A nanobody against a mycobacterial YdhR family protein

The target was a YdhR family protein from Mycobacteriales, possibly a single domain of it: MHAQLITYKPAGIDNDRYAAEFIEPFTEYFAGLDTLVTKVWFGSPDTPVHGGFYVWQNKEAMDAFMSSDAAKDIMSREYITELTSQDWPVNVPSSIRSRGLSEANAV

The starting binder was a nanobody of 122 residues: QVQLQESGGGLVQAGGSLRLSCAVSGSIFRINQMGWYRQAPGKQREFVASIKILGTADYRDSVKGRFTISRDNAKNTVYLQMNSLKPEDTAVYYCNALGGPSDDSSLIVVYWGQGTQVTVSS

Predicted complex (target, then binder):
Amino acid sequence: MHAQLITYKPAGIDNDRYAAEFIEPFTEYFAGLDTLVTKVWFGSPDTPVHGGFYVWQNKEAMDAFMSSDAAKDIMSREYITELTSQDWPVNVPSSIRSRGLSEANAV
Amino acid sequence: QVQLQESGGGLVQAGGSLRLSCAVSGSIFRINQMGWYRQAPGKQREFVASIKILGTADYRDSVKGRFTISRDNAKNTVYLQMNSLKPEDTAVYYCNALGGPSDDSSLIVVYWGQGTQVTVSS
């Protein structure tokens, strides 16, 4: 399993358009993505930094996402600014013990 | 600070060619990927091409066979050779770089240039 933190700052788009044009369609994209174990979305309308914490099945799944048409689409949105990504291998036993992963998700 | 500088834009007749360049300067440890995006007036910015550090290239379908991306890793420079240009290729072209600002190999920052205008007249 491999963890990823992506952060960015939405700029030049109002909250309703950001929700309708970015949050909602990408929520459905990630919900259907079989290689994604979990994603925690963060940020609210009043906070400048948005993003997600991802757990991928493996690093190869993360790399495939970062090269995907979805990633290109995200990069094409001019209101997505200051994007960063950082990733780490997951400590699976400790994550299960502290309820960060379930045993059913830890393969 | 990391800076991206595009050059090579301009006005060209349909069917003509242009070569864009983008040089990365400043404190960057490793550049994993470089690429080009474009934005026409009133449109969303769109992916054009990208190239990874080992030379694997990817292209938007509408530019395949006409555009070629290449990079010089020693100069931290990416090129876009644009042939058989069409009026619909008219846009501001932005380069980007995905790389780490330090030897922390897991941190990737996305850097953008200021853009260069390409105008293709019919």

The site combined a helical stretch of the target (Met66, Ser67, Lys72, Asp73, Met75, Ser76), loop residues Arg77, Glu78 and Leu83, and a strand from Thr84 to Asp87. Nanobody residues 106 to 110, in CDR3, lay along that strand, while framework residues Tyr37, Gln39, Gln44, Arg45 and Phe47 covered target Lys72, Met75, Ser76 and Glu78. From CDR2, Lys52 and Asp58 reached target Ser67 and Lys72.

Nothing here was measured: the structures were computed, and each effect on binding reflects a structure prediction model's assessment of the interface. Numbering is sequential along each chain, not by an antibody scheme. Every substitution was in the nanobody, and each mutant was compared with the working design, the best up to that point.

The first mutant combined Lys52 to Met, Asp58 to Phe, Val109 to Ser and Val110 to Pro, and was far less likely to bind, by the model. It could not be placed reliably on the target. Met cannot reproduce the hydrogen bond to target Ser67, nor Phe the salt bridge to Lys72, and proline lacks the amide hydrogen that position 110 may have offered target Leu83. Any of these could have contributed.

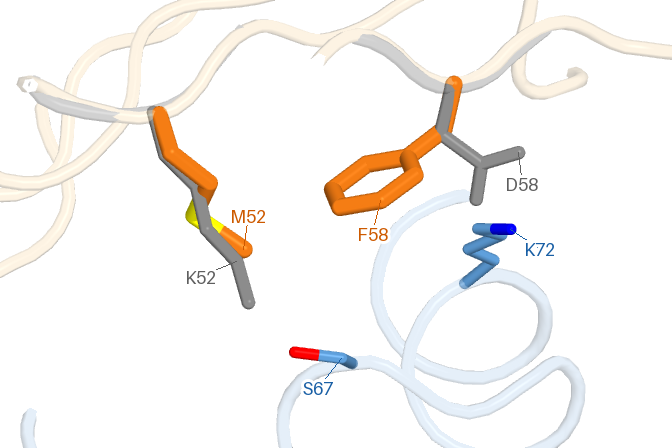
Asp58 to Phe and Lys52 to Met, overlaid on the earlier pose near target Ser67 and Lys72, with old side chains gray, new ones orange and target residues blue. Only one of the repeated predictions is pictured each time, with dashes for its possible hydrogen bonds; the text counts only contacts that most of the models share.

Leu98 to Ser, Asp104 to Asn, Ser106 to Thr and Leu107 to Thr were together predicted to be strongly deleterious. Ser106 had hydrogen-bonded to target Gln86, Leu107 had rested against it, and Leu98 had grazed Met75. Trading both leucines for small polar residues may have removed useful nonpolar surface, but no dependable pose emerged to check this.

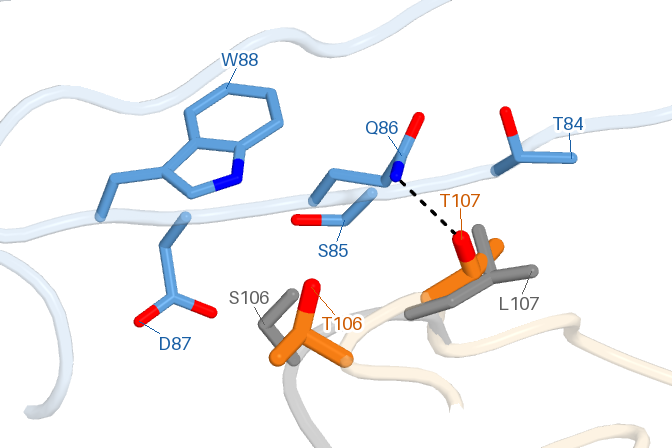
Ser106 to Thr and Leu107 to Thr beside target Thr84 to Trp88.

Pairing Asp58 to Trp with Leu107 to Ser was expected to hurt badly. The model again found no convincing arrangement. The pair took away both the charge facing target Lys72 and the bulk that had covered Gln86.

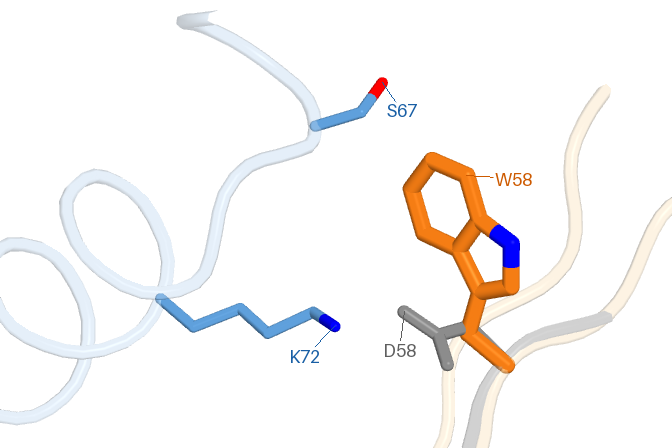
Asp58 to Trp, overlaid on the earlier pose near target Ser67 and Lys72.

A mutant carrying Leu107 to Gly and Val109 to Leu was much less likely to bind, by the model. Its position on the target was unresolved. The original side chains had lain against target Gln86 and Thr84; glycine offers no side chain and loosens the backbone, so it plausibly suited this extended segment poorly.

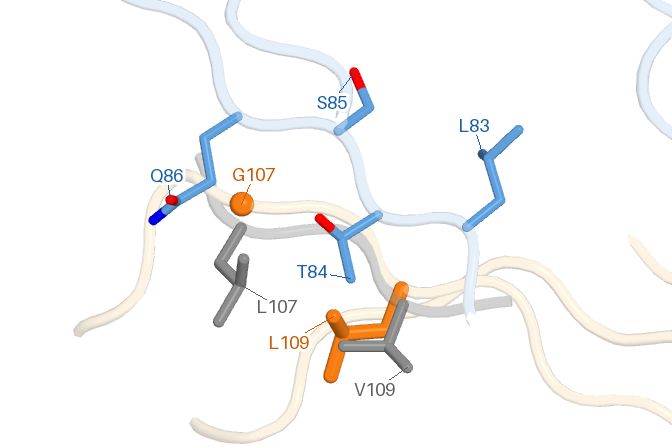
Val109 to Leu and Leu107 to Gly along target Leu83 to Gln86.

Phe29 to Ala in CDR1, with Thr56 to Gly in CDR2, was predicted to be beneficial, and this mutant became the working design. Neither position touched the target consistently, before or after, so the contacts did not explain the gain. Val109 even lost its packing against target Thr84. In this design, Ser106 lay against target Asp87 and hydrogen-bonded to its backbone.

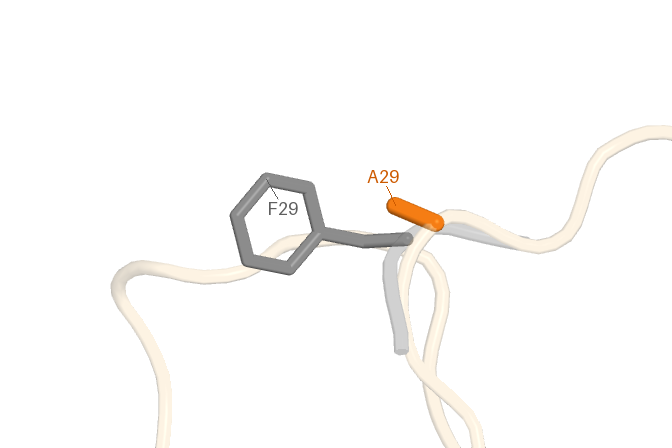
Phe29 to Ala, with no target residue near enough to be drawn.

On that background, Ile108 to Leu plus Val110 to Phe was expected to hurt. The main-chain hydrogen bonds from 108 to target Ser85 and from 110 to Leu83 both survived. Phe110 still met target Met75 and Leu83 and now reached Met66 too. The added contact brought no predicted benefit, perhaps because the ring was too bulky for a comfortable fit.

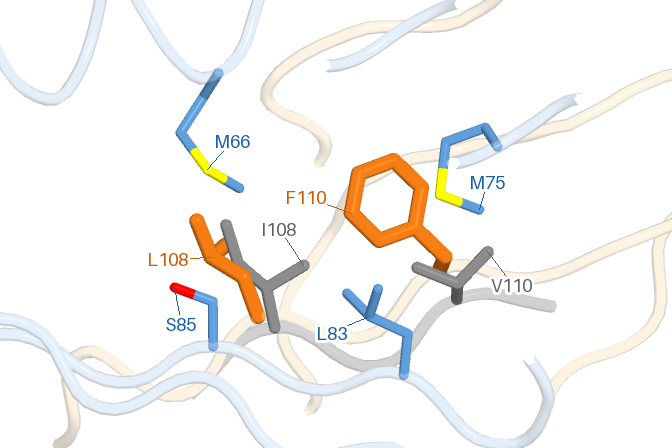
Val110 to Phe and Ile108 to Leu with target Met66, Met75, Leu83 and Ser85.

With Ser106 to Gly and Val109 to Ser, the nanobody was less likely to bind, by the model. Gly106 only skimmed the target strand, giving up the hydrogen bond and packing at Asp87, and framework Gln44 lost its hydrogen bond to target Ser76. Position 109 made only marginal contact either way, which made 106 the likelier cause.

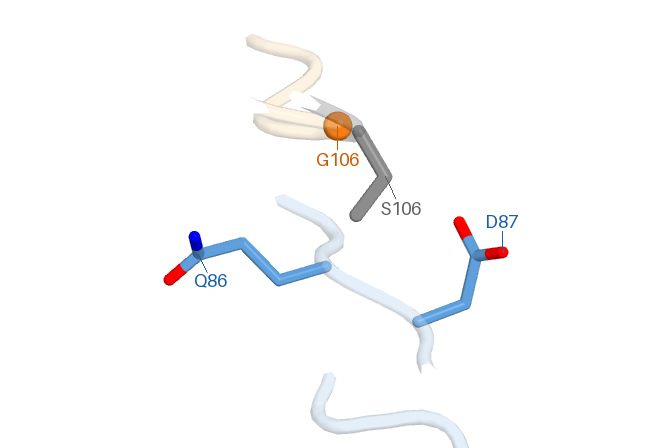
Ser106 to Gly next to target Gln86 and Asp87.

Leu54 to Gly, Ile108 to Leu, Val109 to His and Val110 to Ala were jointly expected to help, and all were carried into the new working design. His109 packed against target Thr84, which the valine had only brushed. Ala110 retained the contacts with target Met75 and Leu83 despite its smaller size, and the main-chain bonds at 108 and 110 held. Position 54 stayed clear of the target, while Arg45 lost a backbone hydrogen bond to target Ser76. No single substitution could be credited, although Leu108 had now appeared in both a favored and a disfavored mutant.

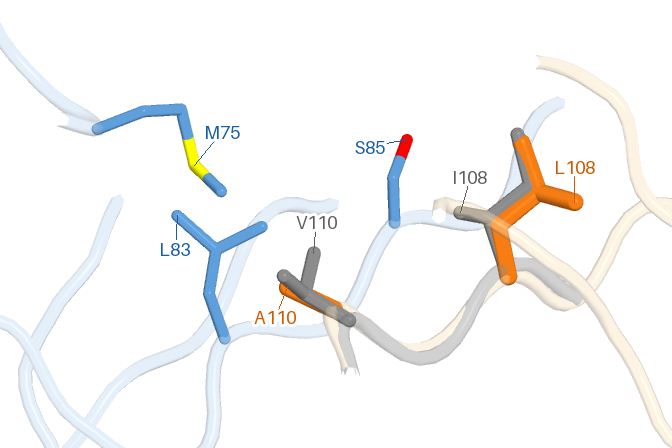
Val110 to Ala and Ile108 to Leu with target Met75, Leu83 and Ser85.

Next came Asn96 to Gly with Ala110 to Lys, predicted to be highly deleterious. No trustworthy complex was obtained. Asn96 had made only a glancing contact with target Met75, whereas Ala110 had sat against Met75 and Leu83, a nonpolar patch that would probably accommodate a long, charged side chain poorly.

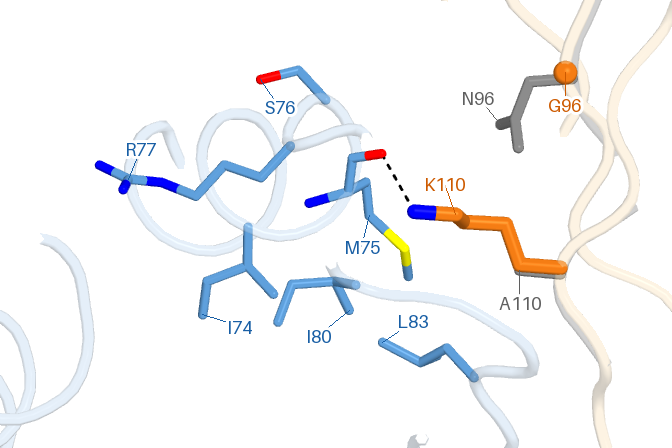
Ala110 to Lys and Asn96 to Gly near target Ile74 to Arg77, Ile80 and Leu83.

Pro101 to Leu and Asp104 to Asn were predicted to be neutral as a pair, and the working design was kept. These CDR3 positions had no persistent target contact in either form, consistent with their tolerating the loss of a proline and a charge.

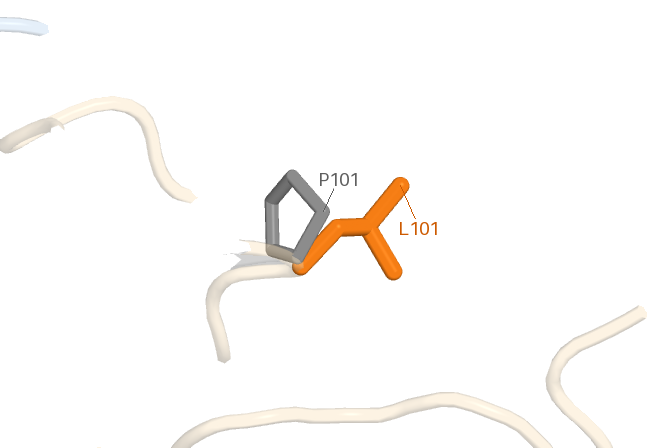
Pro101 to Leu, with no target residue within drawing range.

Combining Ser106 to Gly with Leu107 to Val was expected to hurt. Val107 still packed against target Gln86, but Gly106 again let go of Asp87. New contacts elsewhere, from Gln33 to the backbone of target Met66 and from Lys52 to Ser67, apparently did not compensate.

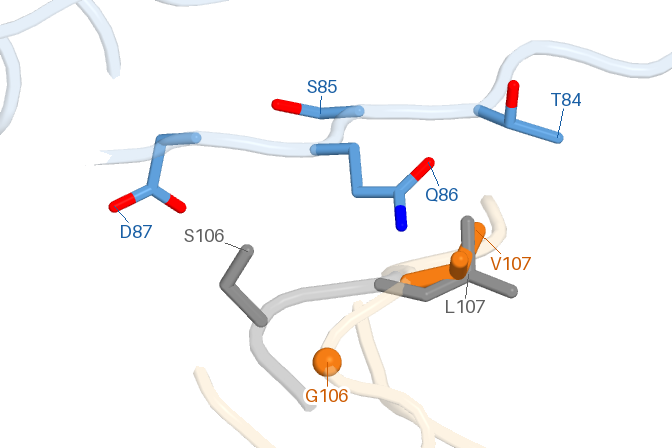
Leu107 to Val and Ser106 to Gly along target Thr84 to Asp87.

Ala29 to Tyr, Gly56 to Thr, Ser106 to Gly and Leu107 to Thr gave a mutant far less likely to bind, by the model. Thr107 kept the packing at target Gln86 and added a hydrogen bond to it, but the hold on Asp87 was lost. Positions 29 and 56 remained away from the target, though undoing the earlier beneficial pair may have added to the cost.

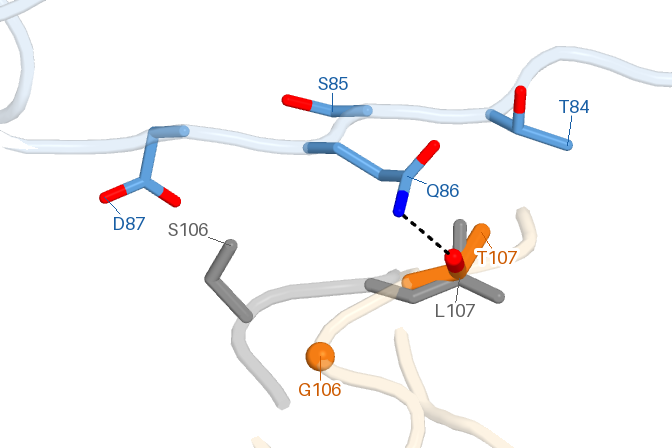
Leu107 to Thr and Ser106 to Gly facing target Thr84 to Asp87.

Asp58 to His together with Leu107 to Phe was predicted to be strongly deleterious. His58 lay against target Lys72 without forming the salt bridge. Phe107 spread across target Thr84 and Gln86, and Arg45 and Lys52 regained hydrogen bonds to target Ser76 and Ser67. With those gains elsewhere, the missing charge pair was the most evident explanation, though the ring at 107 could also have mattered.

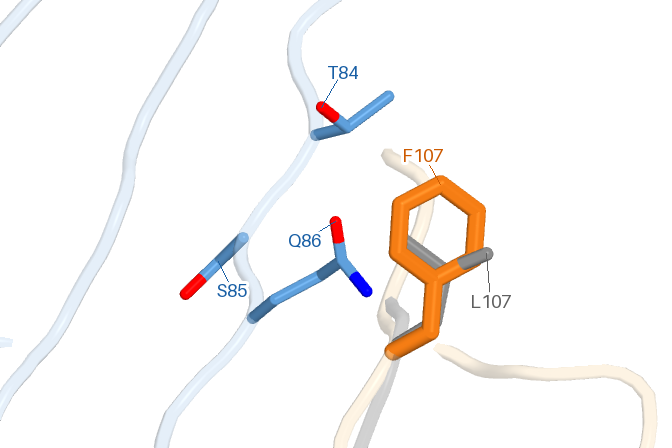
Leu107 to Phe over target Thr84, Ser85 and Gln86.

The model rated a mutant with Ser106 to Ala and Leu108 to Ser less likely to bind. Ala106 preserved the packing on target Asp87 but not the hydrogen bond, suggesting a role for the serine hydroxyl. Ser108 kept the main-chain bond to target Ser85, so any cost there presumably came from losing the nonpolar side chain.

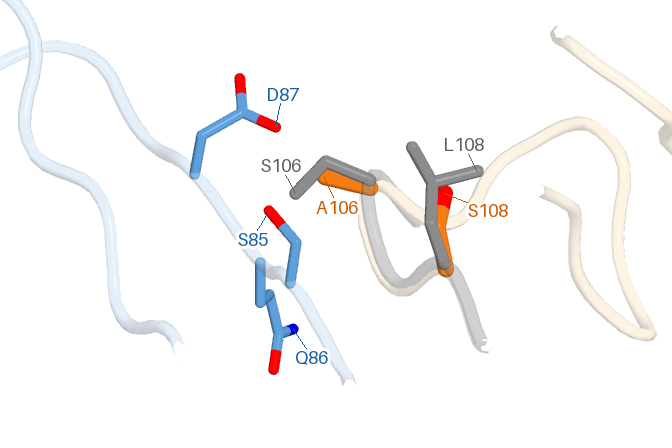
Ser106 to Ala and Leu108 to Ser beside target Ser85, Gln86 and Asp87.

Leu98 to Asn with Ser106 to Gly was expected to hurt severely. Here the model could not settle on a pose, although it had for earlier Gly106 mutants. Leu98 only grazed target Met66, so if it mattered, it may have done so by supporting the shape of CDR3.

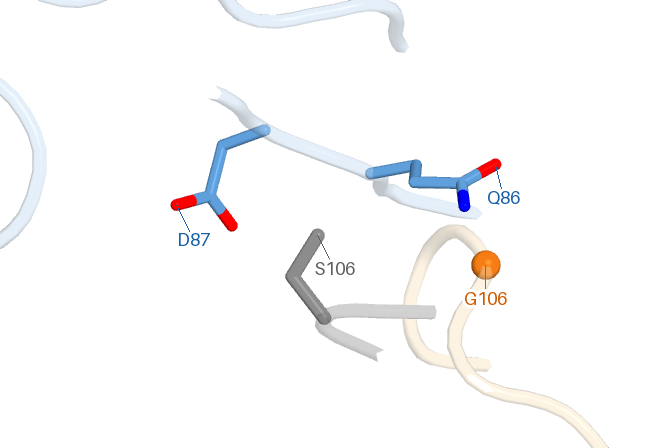
Ser106 to Gly, overlaid on the earlier pose near target Gln86 and Asp87.

The set of Gln33 to Val, Ser106 to Gly, Leu107 to Thr and His109 to Tyr was predicted to be very deleterious. Tyr109 packed on target Thr84 as the histidine had, Thr107 touched Thr84 and hydrogen-bonded to Gln86, and Arg45 recovered its backbone bond to target Ser76. Against that, Val33 lost a faint contact with target Ser67 and Gly106 released Asp87. Once more, a polar contact at 107 did not rescue a Gly106 mutant.

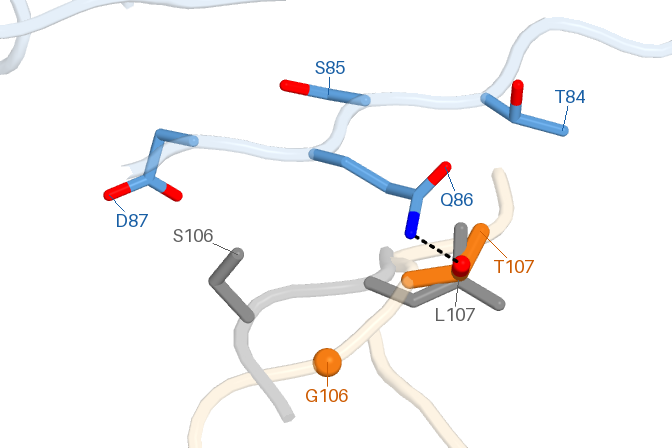
Leu107 to Thr and Ser106 to Gly against target Thr84 to Asp87.

Leu98 to Lys, paired with Ser106 to Gly, left the nanobody much less likely to bind, by the model. As with Asn98, there was no credible placement. Besides removing the serine that had engaged target Asp87, this put a charge close to Met66, reinforcing the suspicion that position 98 needed to be nonpolar.

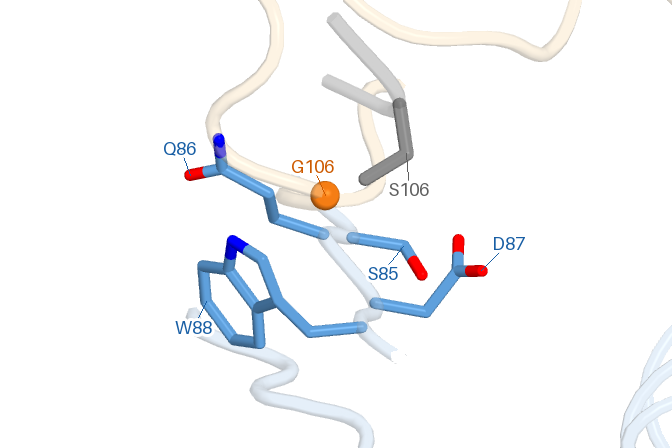
Ser106 to Gly, overlaid on the earlier pose near target Ser85 to Trp88.

Asp58 to Ala, Leu98 to Asn, Leu107 to Ala and Leu108 to Trp were collectively expected to hurt greatly. The binding mode was left undetermined. The mutant removed the partner for target Lys72, trimmed the side chain over Gln86, made 98 polar and placed a large ring on the strand opposite Ser85, too many changes to disentangle.

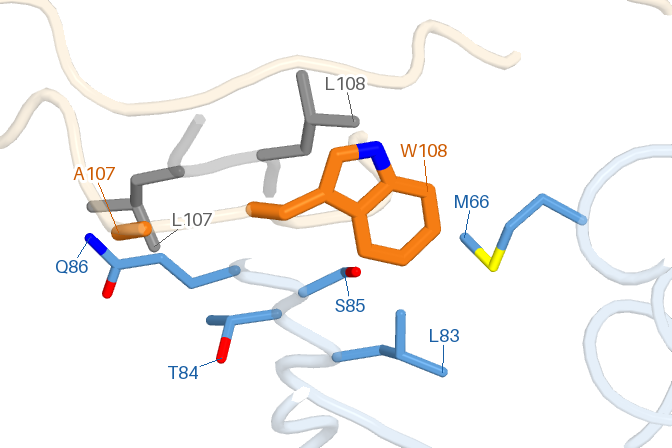
Leu108 to Trp and Leu107 to Ala, overlaid on the earlier pose near target Met66 and Leu83 to Gln86.

The best design overall thus carried Phe29 to Ala, Leu54 to Gly, Thr56 to Gly, Ile108 to Leu, Val109 to His and Val110 to Ala. By the model it was far more likely to bind than the start, with moderate confidence in the interface.

Its sequence was: QVQLQESGGGLVQAGGSLRLSCAVSGSIARINQMGWYRQAPGKQREFVASIKIGGGADYRDSVKGRFTISRDNAKNTVYLQMNSLKPEDTAVYYCNALGGPSDDSSLLHAYWGQGTQVTVSS

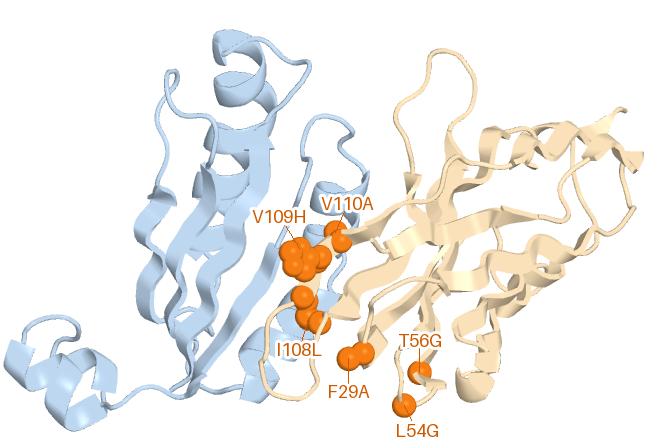
The whole final complex, with the target pale blue, the nanobody pale orange and side chains that differ from the start as orange spheres.

For this target, the predictions favored a CDR3 running along the strand, with main-chain hydrogen bonds from 108 and 110 to target Ser85 and Leu83. They favored serine at 106 for target Asp87, leucine at 107 over Gln86, an aliphatic residue at 108, histidine at 109 against Thr84, and a small nonpolar residue at 110 against Met75 and Leu83. Asp58 supplied the negative charge for target Lys72. Around the target's helix and loop, Tyr37, Phe47 and Trp112 provided aromatic packing and Gln39, Gln44 and Arg45 hydrogen bonds, though these framework residues were never varied.

The predictions argued against removing the charge at 58, replacing Ser106 or Leu107, putting a polar residue at 98, or placing proline, lysine or a large ring at 110. Since the substitutions always came in groups, these preferences were inferences, firmest where a pattern recurred. Extra contacts alone were a poor guide: several mutants gained them while losing the link to target Lys72 or Asp87, and were predicted to be less likely to bind.